Scientist: A lone tyrosine sits beside an isoleucine-rich strand at the binding site of this target, an acylphosphatase from Lentisphaerota.

The target sequence is: MKIQYEAYLVKITGRVTGVGFRYCTRDFVGQFSEVRGYVRNVASGEVEVLLQGKKEHLDVILAWLAHGPSYARVDEIKINIIPLSDELGYFKIK

The starting binder is a nanobody: QVQLQESGGGLVQPGGSLRLSCAASGTGVNMNRVGWYRQAPGKERELVASIAGKVIYMYAESVEGRFTISRDNVKNTLYLQMNSLKPEDTAMYYCRDFDSESWGQGTQVTVSS

Predicted structure:
């Protein structure tokens, strides 16, 4: 079985700022100790998430991001696959 | 049984555009998780773009900003708008329905001067 590591630059739009989105994302992603990257607000209604890790873990995280915390409304998730980086630290809020 | 039919391929000059279509038909058609793959000569088939559910869109690094995937659930048709085409985009393009694991037969895109 081939383990696949991938990196995604994820743009999330909707009612996703001011609703605890970054905190909940960090808590959820923290269940996967090997996942690197960050979550940050880019603009009102826009959150950026960088995820690097095993594809199976990233798939679970993306499924969760589609709903987000209960006060959020996720309208669109756009994912760009990007090159792996060895410069990423533990997943954090930026 | 889901059947997929691609169309819209052809010969185009670098910098040009093409729009691919994939019509889905048959029993149990569900355009929920769908995507485009491509295979260049001598290479493995690779994901180009996909849609999962209502809100999730994914793109390969090599096509970012140039290709747009879209879906028409009334017509059961998946589209790929390809702009700013490069010779490296030359490949057979395949439509895939992830839930039924069905593939189309492919449509050739050739980008050449």
């Amino acid at each position: 079985m081939k383990i696949q590591y991938e990196a995604y630059l994820v743009k999330i739009t909707g009612r996703v700022t001011g609703v605890g989105f970054r905190y909940c994302t960090r808590d959820f992603v923290g269940q996967f100790s090997e996942v690197r990257g960050y979550v940050r607000n880019v603009a009102s209604g826009e959150v950026e998430v960088l995820l690097q890790g095993k594809k199976e873990h990233l798939d679970v995280i993306l499924a969760w991001l589609a709903h987000g915390p209960s006060y959020a409304r996720v309208d669109e998730i756009k994912i760009n696959i990007i090159p792996l980086s060895d410069e990423l630290g533990y997943f954090k809020i930026k | 049984q889901v059947q997929l039919q691609e169309s819209g391929g052809g010969l185009v000059q670098p910098g040009g555009s093409l729009r691919l279509s994939c019509a889905a038909s048959g029993t149990g058609v569900n355009m929920n998780r769908v995507g485009w793959y491509r295979q260049a000569p001598g290479k493995e088939r690779e994901l180009v773009a996909s849609i999962a559910g209502k809100v999730i869109y994914m793109y390969a690094e090599s096509v970012e900003g140039r290709f747009t995937i879209s879906r028409d659930n009334v017509k059961n048709t998946l589209y790929l708008q390809m702009n700013s085409l490069k010779p490296e985009d030359t490949a057979m393009y395949y439509c895939r329905d992830f839930d039924s694991e069905s593939w189309g037969q492919g449509t050739q895109v050739t980008v050449s001067s």

With residues numbered sequentially along each chain, not by an antibody scheme, how do the two meet?

Colleague: The structures are computed models, and every effect on binding is an estimate that no experiment has checked. The binder's CDR2 lies along that strand, with V55, Y57 and Y59 making backbone hydrogen bonds to the stretch containing target I77, I79 and I81. Binder M58 rests against the target's tyrosine, Y8, as well as I79 and I81, while binder I56 touches target A66 and I77.

Scientist: The first round makes Y57P, M58L and Y59D in the binder. What happens?

Colleague: Predicted affinity falls sharply, so the starting design remains the running best. The variant has no reliable placement on the target. Proline lacks the amide hydrogen used in strand pairing, a plausible problem at 57, but the other substitutions could also contribute.

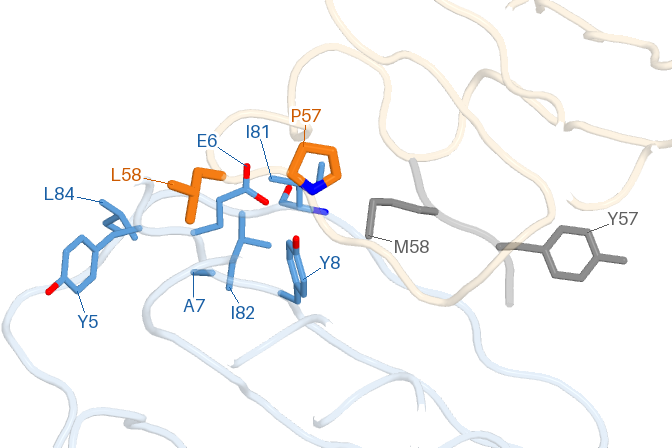
M58L and Y57P are overlaid on the earlier pose near target Y8 and I81, with old side chains gray, new ones orange and target residues blue. Only one of the repeated predictions is pictured each time, with dashes for its possible hydrogen bonds; a bond that most other predictions lack is treated as absent in the text.

Scientist: What does K54R do?

Colleague: It is predicted to strengthen binding and is carried forward. Binder K54 has no stable contact, whereas R54 donates a hydrogen bond to the backbone of target V74, and binder V55 now touches V74 too. Arginine's longer reach may help secure this end of the strand.

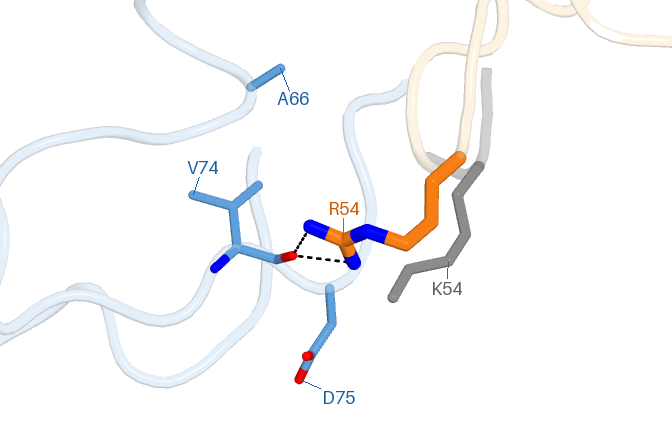
K54R is shown with target A66, V74 and D75.

Scientist: How about Y57F, M58I and Y59R together?

Colleague: They are predicted to impair binding severely and are dropped. No dependable complex emerges. Arginine at 59 might be repelled by target K78, which the tyrosine lies against, but that is only an inference.

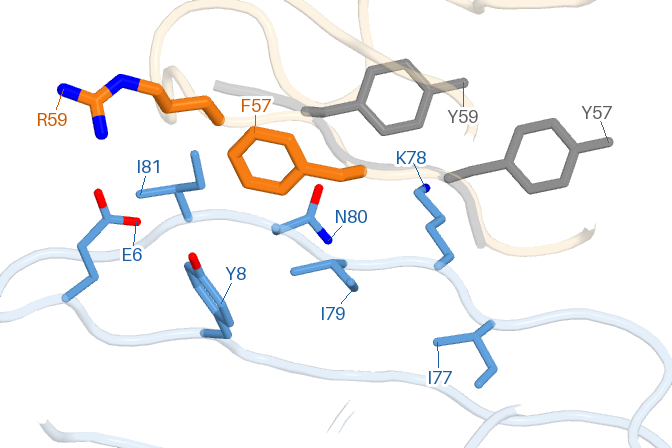
Y59R and Y57F are overlaid on the earlier pose near target I77, K78 and I79.

Scientist: And Y57S with Y59F?

Colleague: Predicted affinity rises, making this the running best. Binder S57 gives up the ring's contact with target E76 but keeps the backbone bonds to I77 and I79. Binder F59 still lies against target K78 and bonds to I79 and I81. The ring at 57 and the hydroxyl at 59 thus look dispensable, though no new contact explains the gain.

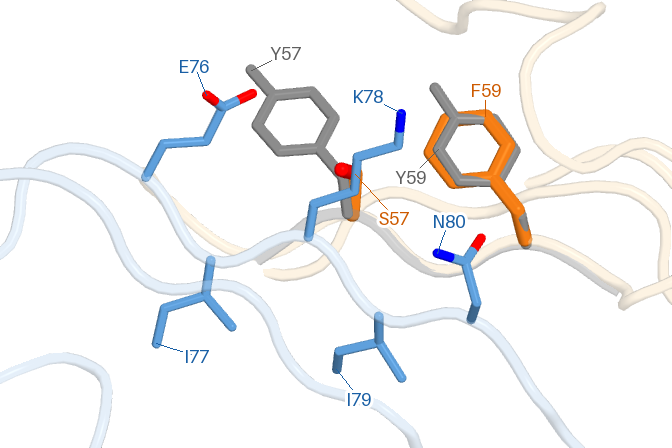
Y59F and Y57S appear beside the target strand from E76 to N80.

Scientist: What comes of I56M, S57E and M58W?

Colleague: The combination is predicted to weaken binding greatly, and the binder cannot be placed with confidence. Tryptophan may crowd target Y8, I79 and I81, or glutamate may be repelled by target E76. None of the substitutions is kept.

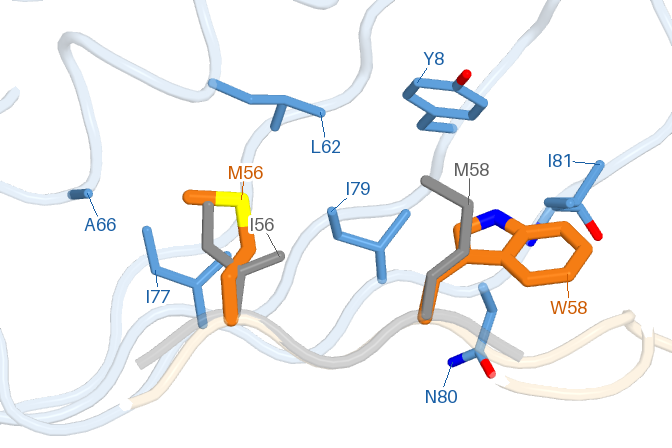
M58W and I56M are overlaid on the earlier pose near target Y8, L62, I79 and I81.

Scientist: What about I56M alone?

Colleague: Predicted affinity is essentially unchanged, so I56 stays. In the running best it touches only target I77, while methionine also reaches L62 and I79. Extra contacts need not bring a benefit, perhaps because a flexible side chain costs more to hold still. This also points to S57E, M58W or both in the previous round's loss.

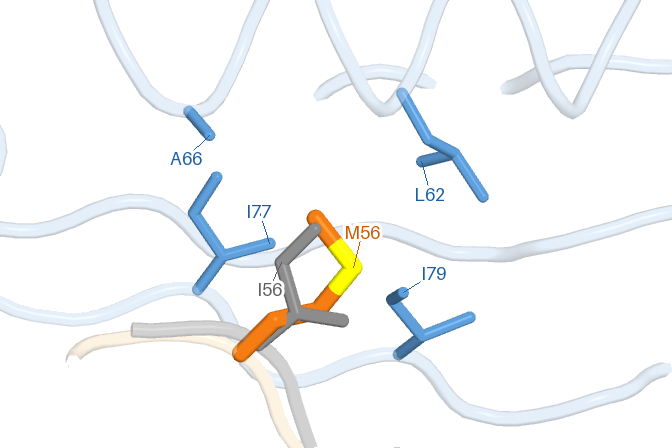
I56M is shown among target L62, A66, I77 and I79.

Scientist: How do V55L, S57G and M58Q fare?

Colleague: Predicted affinity falls steeply, with no trustworthy pose, and the running best stands. Glycine could loosen the binder's strand, glutamine brings a polar group to a hydrophobic patch, and leucine changes the shape presented to target A66 and V74. Their effects cannot be separated here.

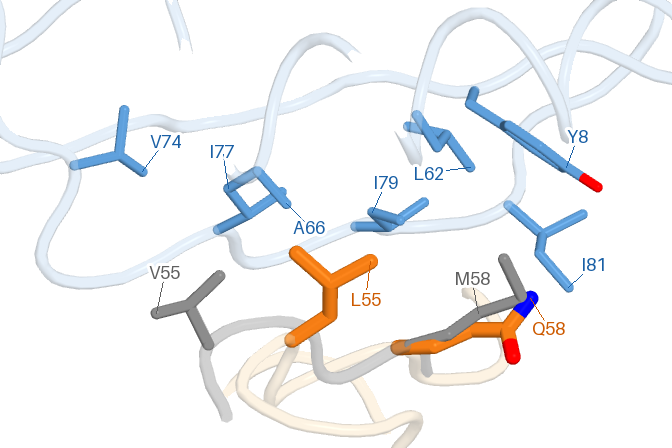
M58Q and V55L are overlaid on the earlier pose near target Y8, A66, V74 and I79.

Scientist: This round combines N30S, S57F and F59Y. What is the result?

Colleague: It is predicted to weaken binding and is not kept. Binder position 30, in CDR1, makes no lasting contact either way. F57 adds a contact with target E76, Y59 retains the one with target K78, and the backbone bonds persist. The contacts do not explain the loss, but it fits the earlier preference for S57 paired with F59.

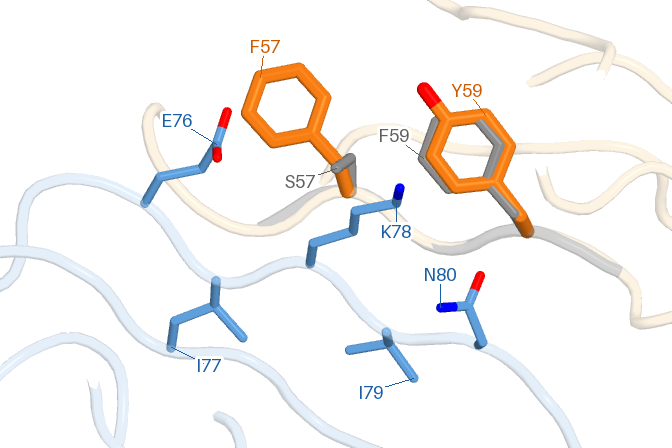
F59Y and S57F appear with target E76, I77, K78 and I79.

Scientist: What follows from R54G and F59W?

Colleague: A large fall in predicted affinity, so both are discarded. The binding arrangement becomes uncertain. Glycine removes the side chain that bonds to target V74, and tryptophan may be too bulky beside target K78.

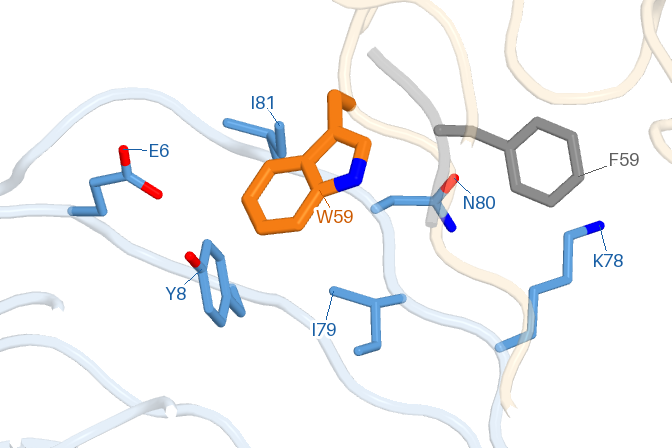
F59W is overlaid on the earlier pose near target K78, I79 and N80.

Scientist: And R54K, V55Y and F59W?

Colleague: These are predicted to impair binding badly, again without a reliable pose, and the running best holds. Lysine undoes an earlier gain, and tyrosine may overfill the space by target A66 and V74. F59W is common to both rounds, but neither isolates it.

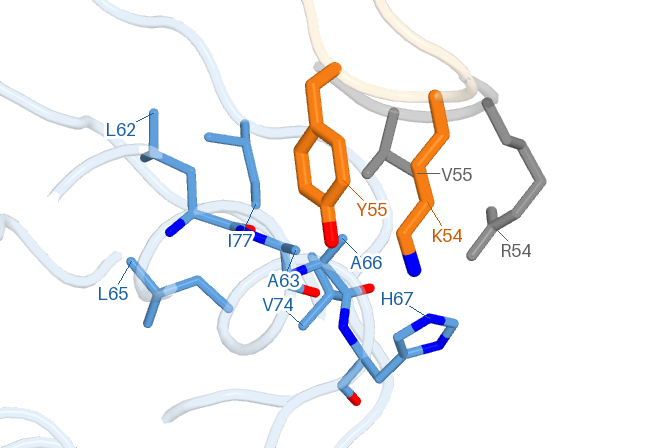
V55Y and R54K are overlaid on the earlier pose near target A66, V74 and I77.

Scientist: What happens when I56M comes with E101G?

Colleague: Predicted affinity falls a long way, and the pair is rejected. M56 again reaches target L62, I77 and I79, but binder V55 loses target A66 and E76, and binder F59 loses target K78. Since I56M alone is neutral, E101G seems harmful in this setting. Position 101, in CDR3, has no steady contact before or after, so any effect is presumably indirect.

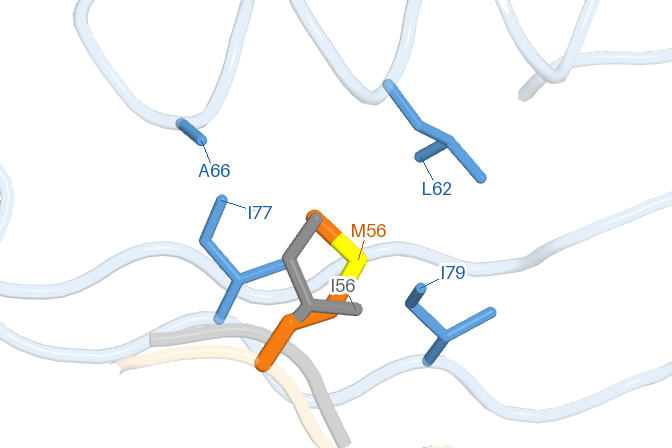
I56M is drawn with target L62, A66, I77 and I79.

Scientist: How about V55I, F98D and E101G?

Colleague: This set is predicted to improve binding and becomes the running best. I55 keeps valine's contacts with target A66, V74, D75 and I77, including the backbone bond, though not the contact with E76. Its extra carbon may fill the space better. Neither CDR3 position engages the target, and no single substitution can take the credit. Evidently E101G is tolerated in this company.

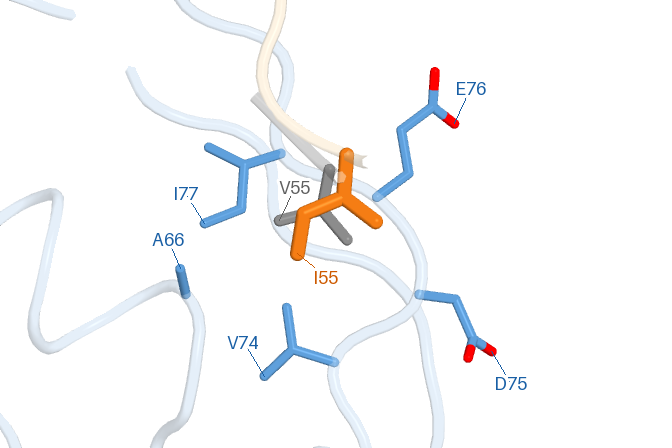
V55I is shown with target A66 and V74 through I77.

Scientist: What does F59L do on its own?

Colleague: It is predicted to weaken binding markedly, so F59 stays. Leucine keeps the backbone bonds to target I79 and I81 but loses contact with K78. A flat ring probably covers the hydrocarbon stem of that lysine in a way leucine cannot.

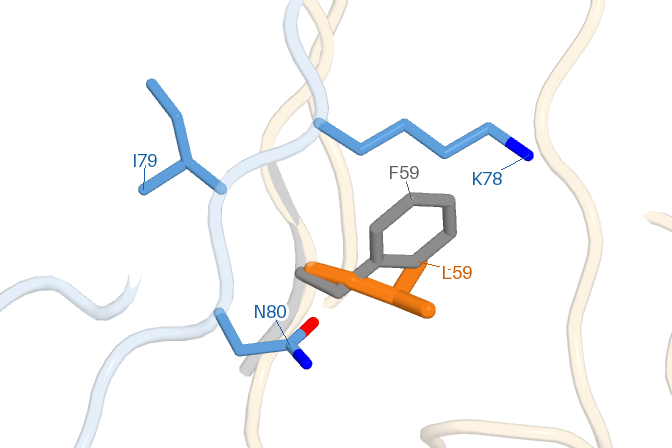
F59L appears beside target K78, I79 and N80.

Scientist: And I56Y, M58I and F59I?

Colleague: Predicted affinity falls heavily, and nothing is carried forward. The pose is too uncertain to assign new contacts. Tyrosine might crowd target I77, while the isoleucines give up methionine's reach toward target Y8 and the ring beside target K78.

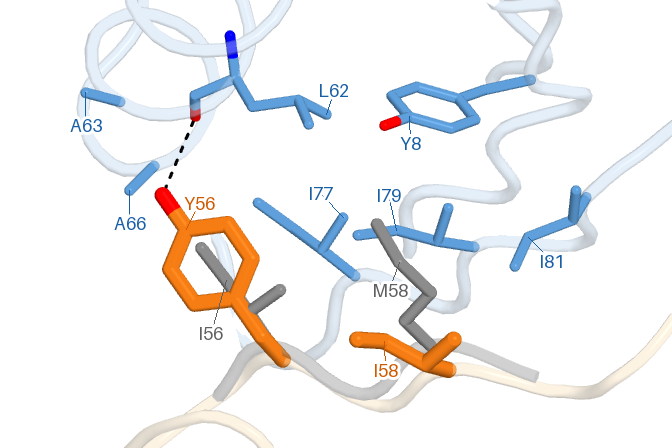
I56Y and M58I are shown with target Y8, L62, I77, I79 and I81.

Scientist: What is the effect of S57E with M58Y?

Colleague: The pair is predicted to impair binding greatly and is set aside, with no credible placement. As with S57E and M58W earlier, an acid near target E76 comes with a bulky ring near target Y8, so either could be responsible.

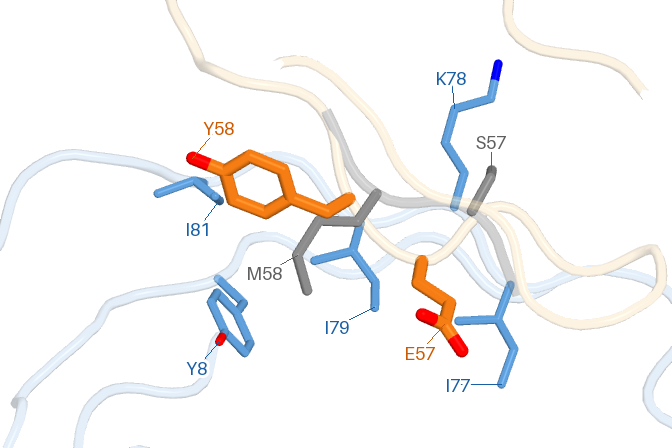
S57E and M58Y are overlaid on the earlier pose near target Y8, K78, I79 and I81.

Scientist: How do I55L and I56T compare with the running best?

Colleague: Predicted affinity falls far below it, so both isoleucines stay. L55 keeps its backbone bond and still touches target V74 and D75, but no longer nestles against A66 and I77. T56 touches target I77 and I79, bringing a hydroxyl to a nonpolar surface. Both changes plausibly spoil the hydrophobic fit.

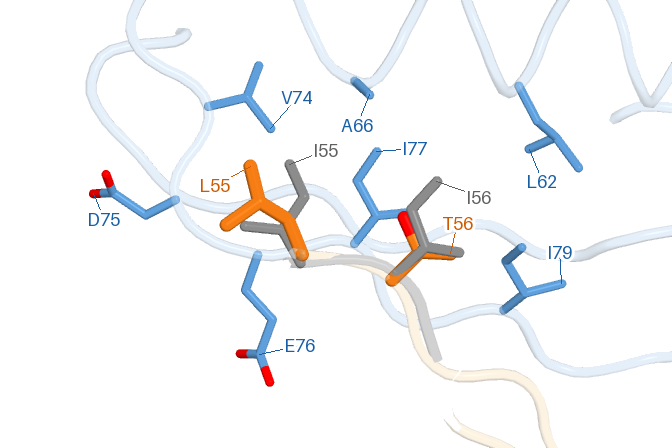
I55L and I56T appear with target A66, V74, D75, I77 and I79.

Scientist: What about I55D, S57T and F59I?

Colleague: They are predicted to weaken binding drastically and are not adopted. No convincing complex forms in the model. Burying aspartate against target A66, V74 and I77 would probably be costly, and the ring at binder position 59 is gone as well.

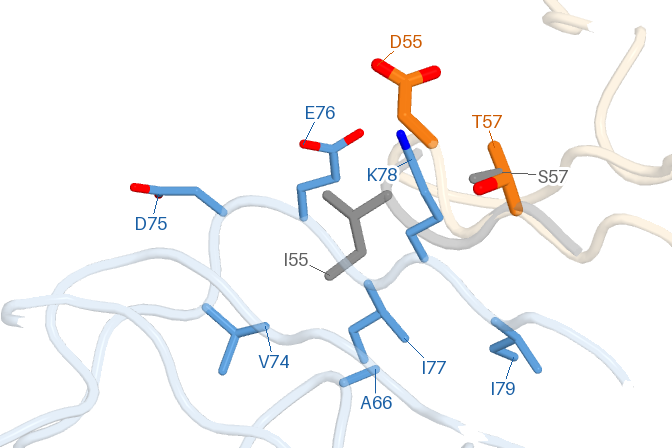
I55D and S57T are overlaid on the earlier pose near target A66, V74, E76 and I77.

Scientist: And I55F with S57Y?

Colleague: Predicted affinity falls substantially, leaving the running best in place. Both rings add contact with target E76, and the existing contacts and backbone bonds survive, so the contacts offer no explanation. Strain from fitting larger side chains is one possibility.

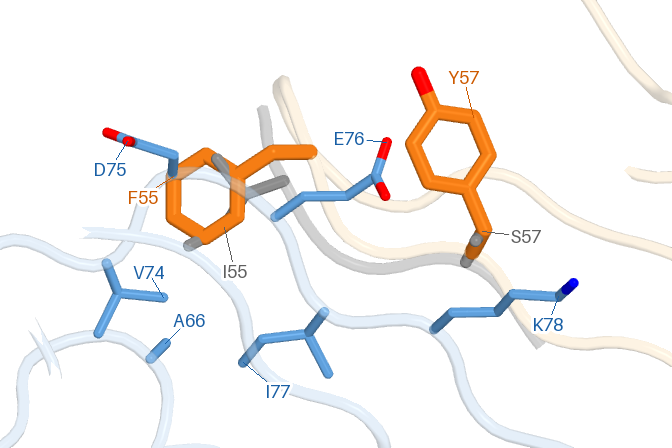
I55F and S57Y are shown with target A66 and V74 through K78.

Scientist: What does F59I do alone?

Colleague: It is predicted to impair binding severely, and F59 is retained. Isoleucine keeps the backbone bonds but touches target N80 instead of K78. Binder E61 gains a backbone bond to target I81 and loses contact with P83. As with leucine, losing the ring against K78 is the likely cost.

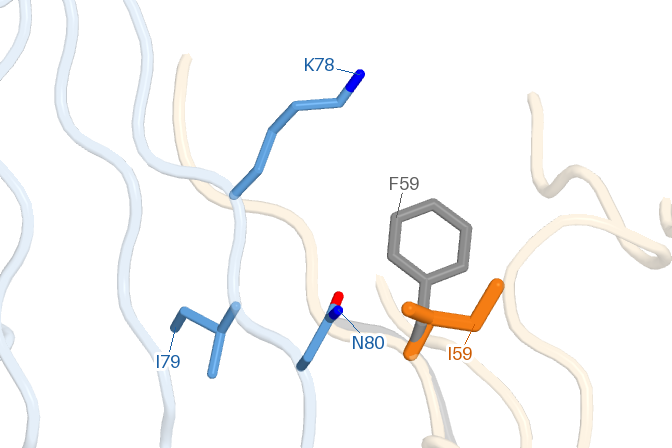
F59I is drawn beside target K78, I79 and N80.

Scientist: Which design comes out best overall?

Colleague: The one carrying K54R, V55I, Y57S, Y59F, F98D and E101G. Its predicted affinity is far above that of the start, and its interface is modelled with confidence. Its sequence is: QVQLQESGGGLVQPGGSLRLSCAASGTGVNMNRVGWYRQAPGKERELVASIAGRIISMFAESVEGRFTISRDNVKNTLYLQMNSLKPEDTAMYYCRDDDSGSWGQGTQVTVSS

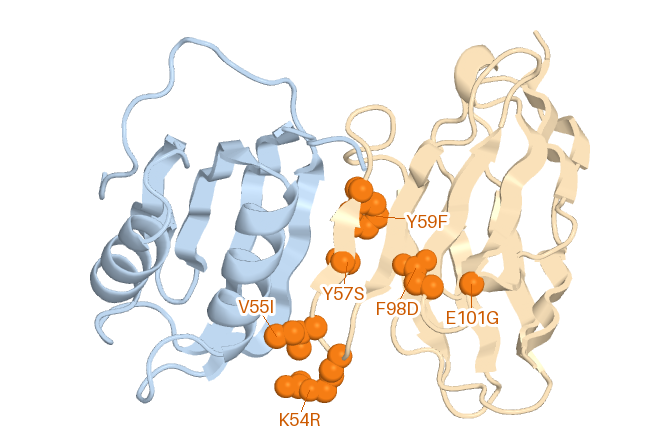
The final complex shows the target in pale blue and the binder in pale orange, with side chains that differ from the start as orange spheres.

Scientist: So what does this target want from a binder?

Colleague: The predictions favor a CDR2 strand whose positions 55, 57 and 59 pair with the backbone of target I77, I79 and I81, while framework E61 and E64 touch target P83 and N80. The clearest side-chain preferences, from single substitutions, are arginine over lysine at 54, reaching the backbone of target V74, and phenylalanine over leucine or isoleucine at 59, lying against target K78. Position 56 accepts isoleucine or methionine.

Less directly, they favor isoleucine or valine at 55, a small serine at 57, and methionine at 58 against target Y8, I79 and I81. Every replacement of M58 comes with an unreliable pose, though always alongside other substitutions. The predictions argue against combinations that put proline or glycine into the paired strand, bring charged or polar groups to its hydrophobic contacts, or add large rings at binder positions 55 through 58.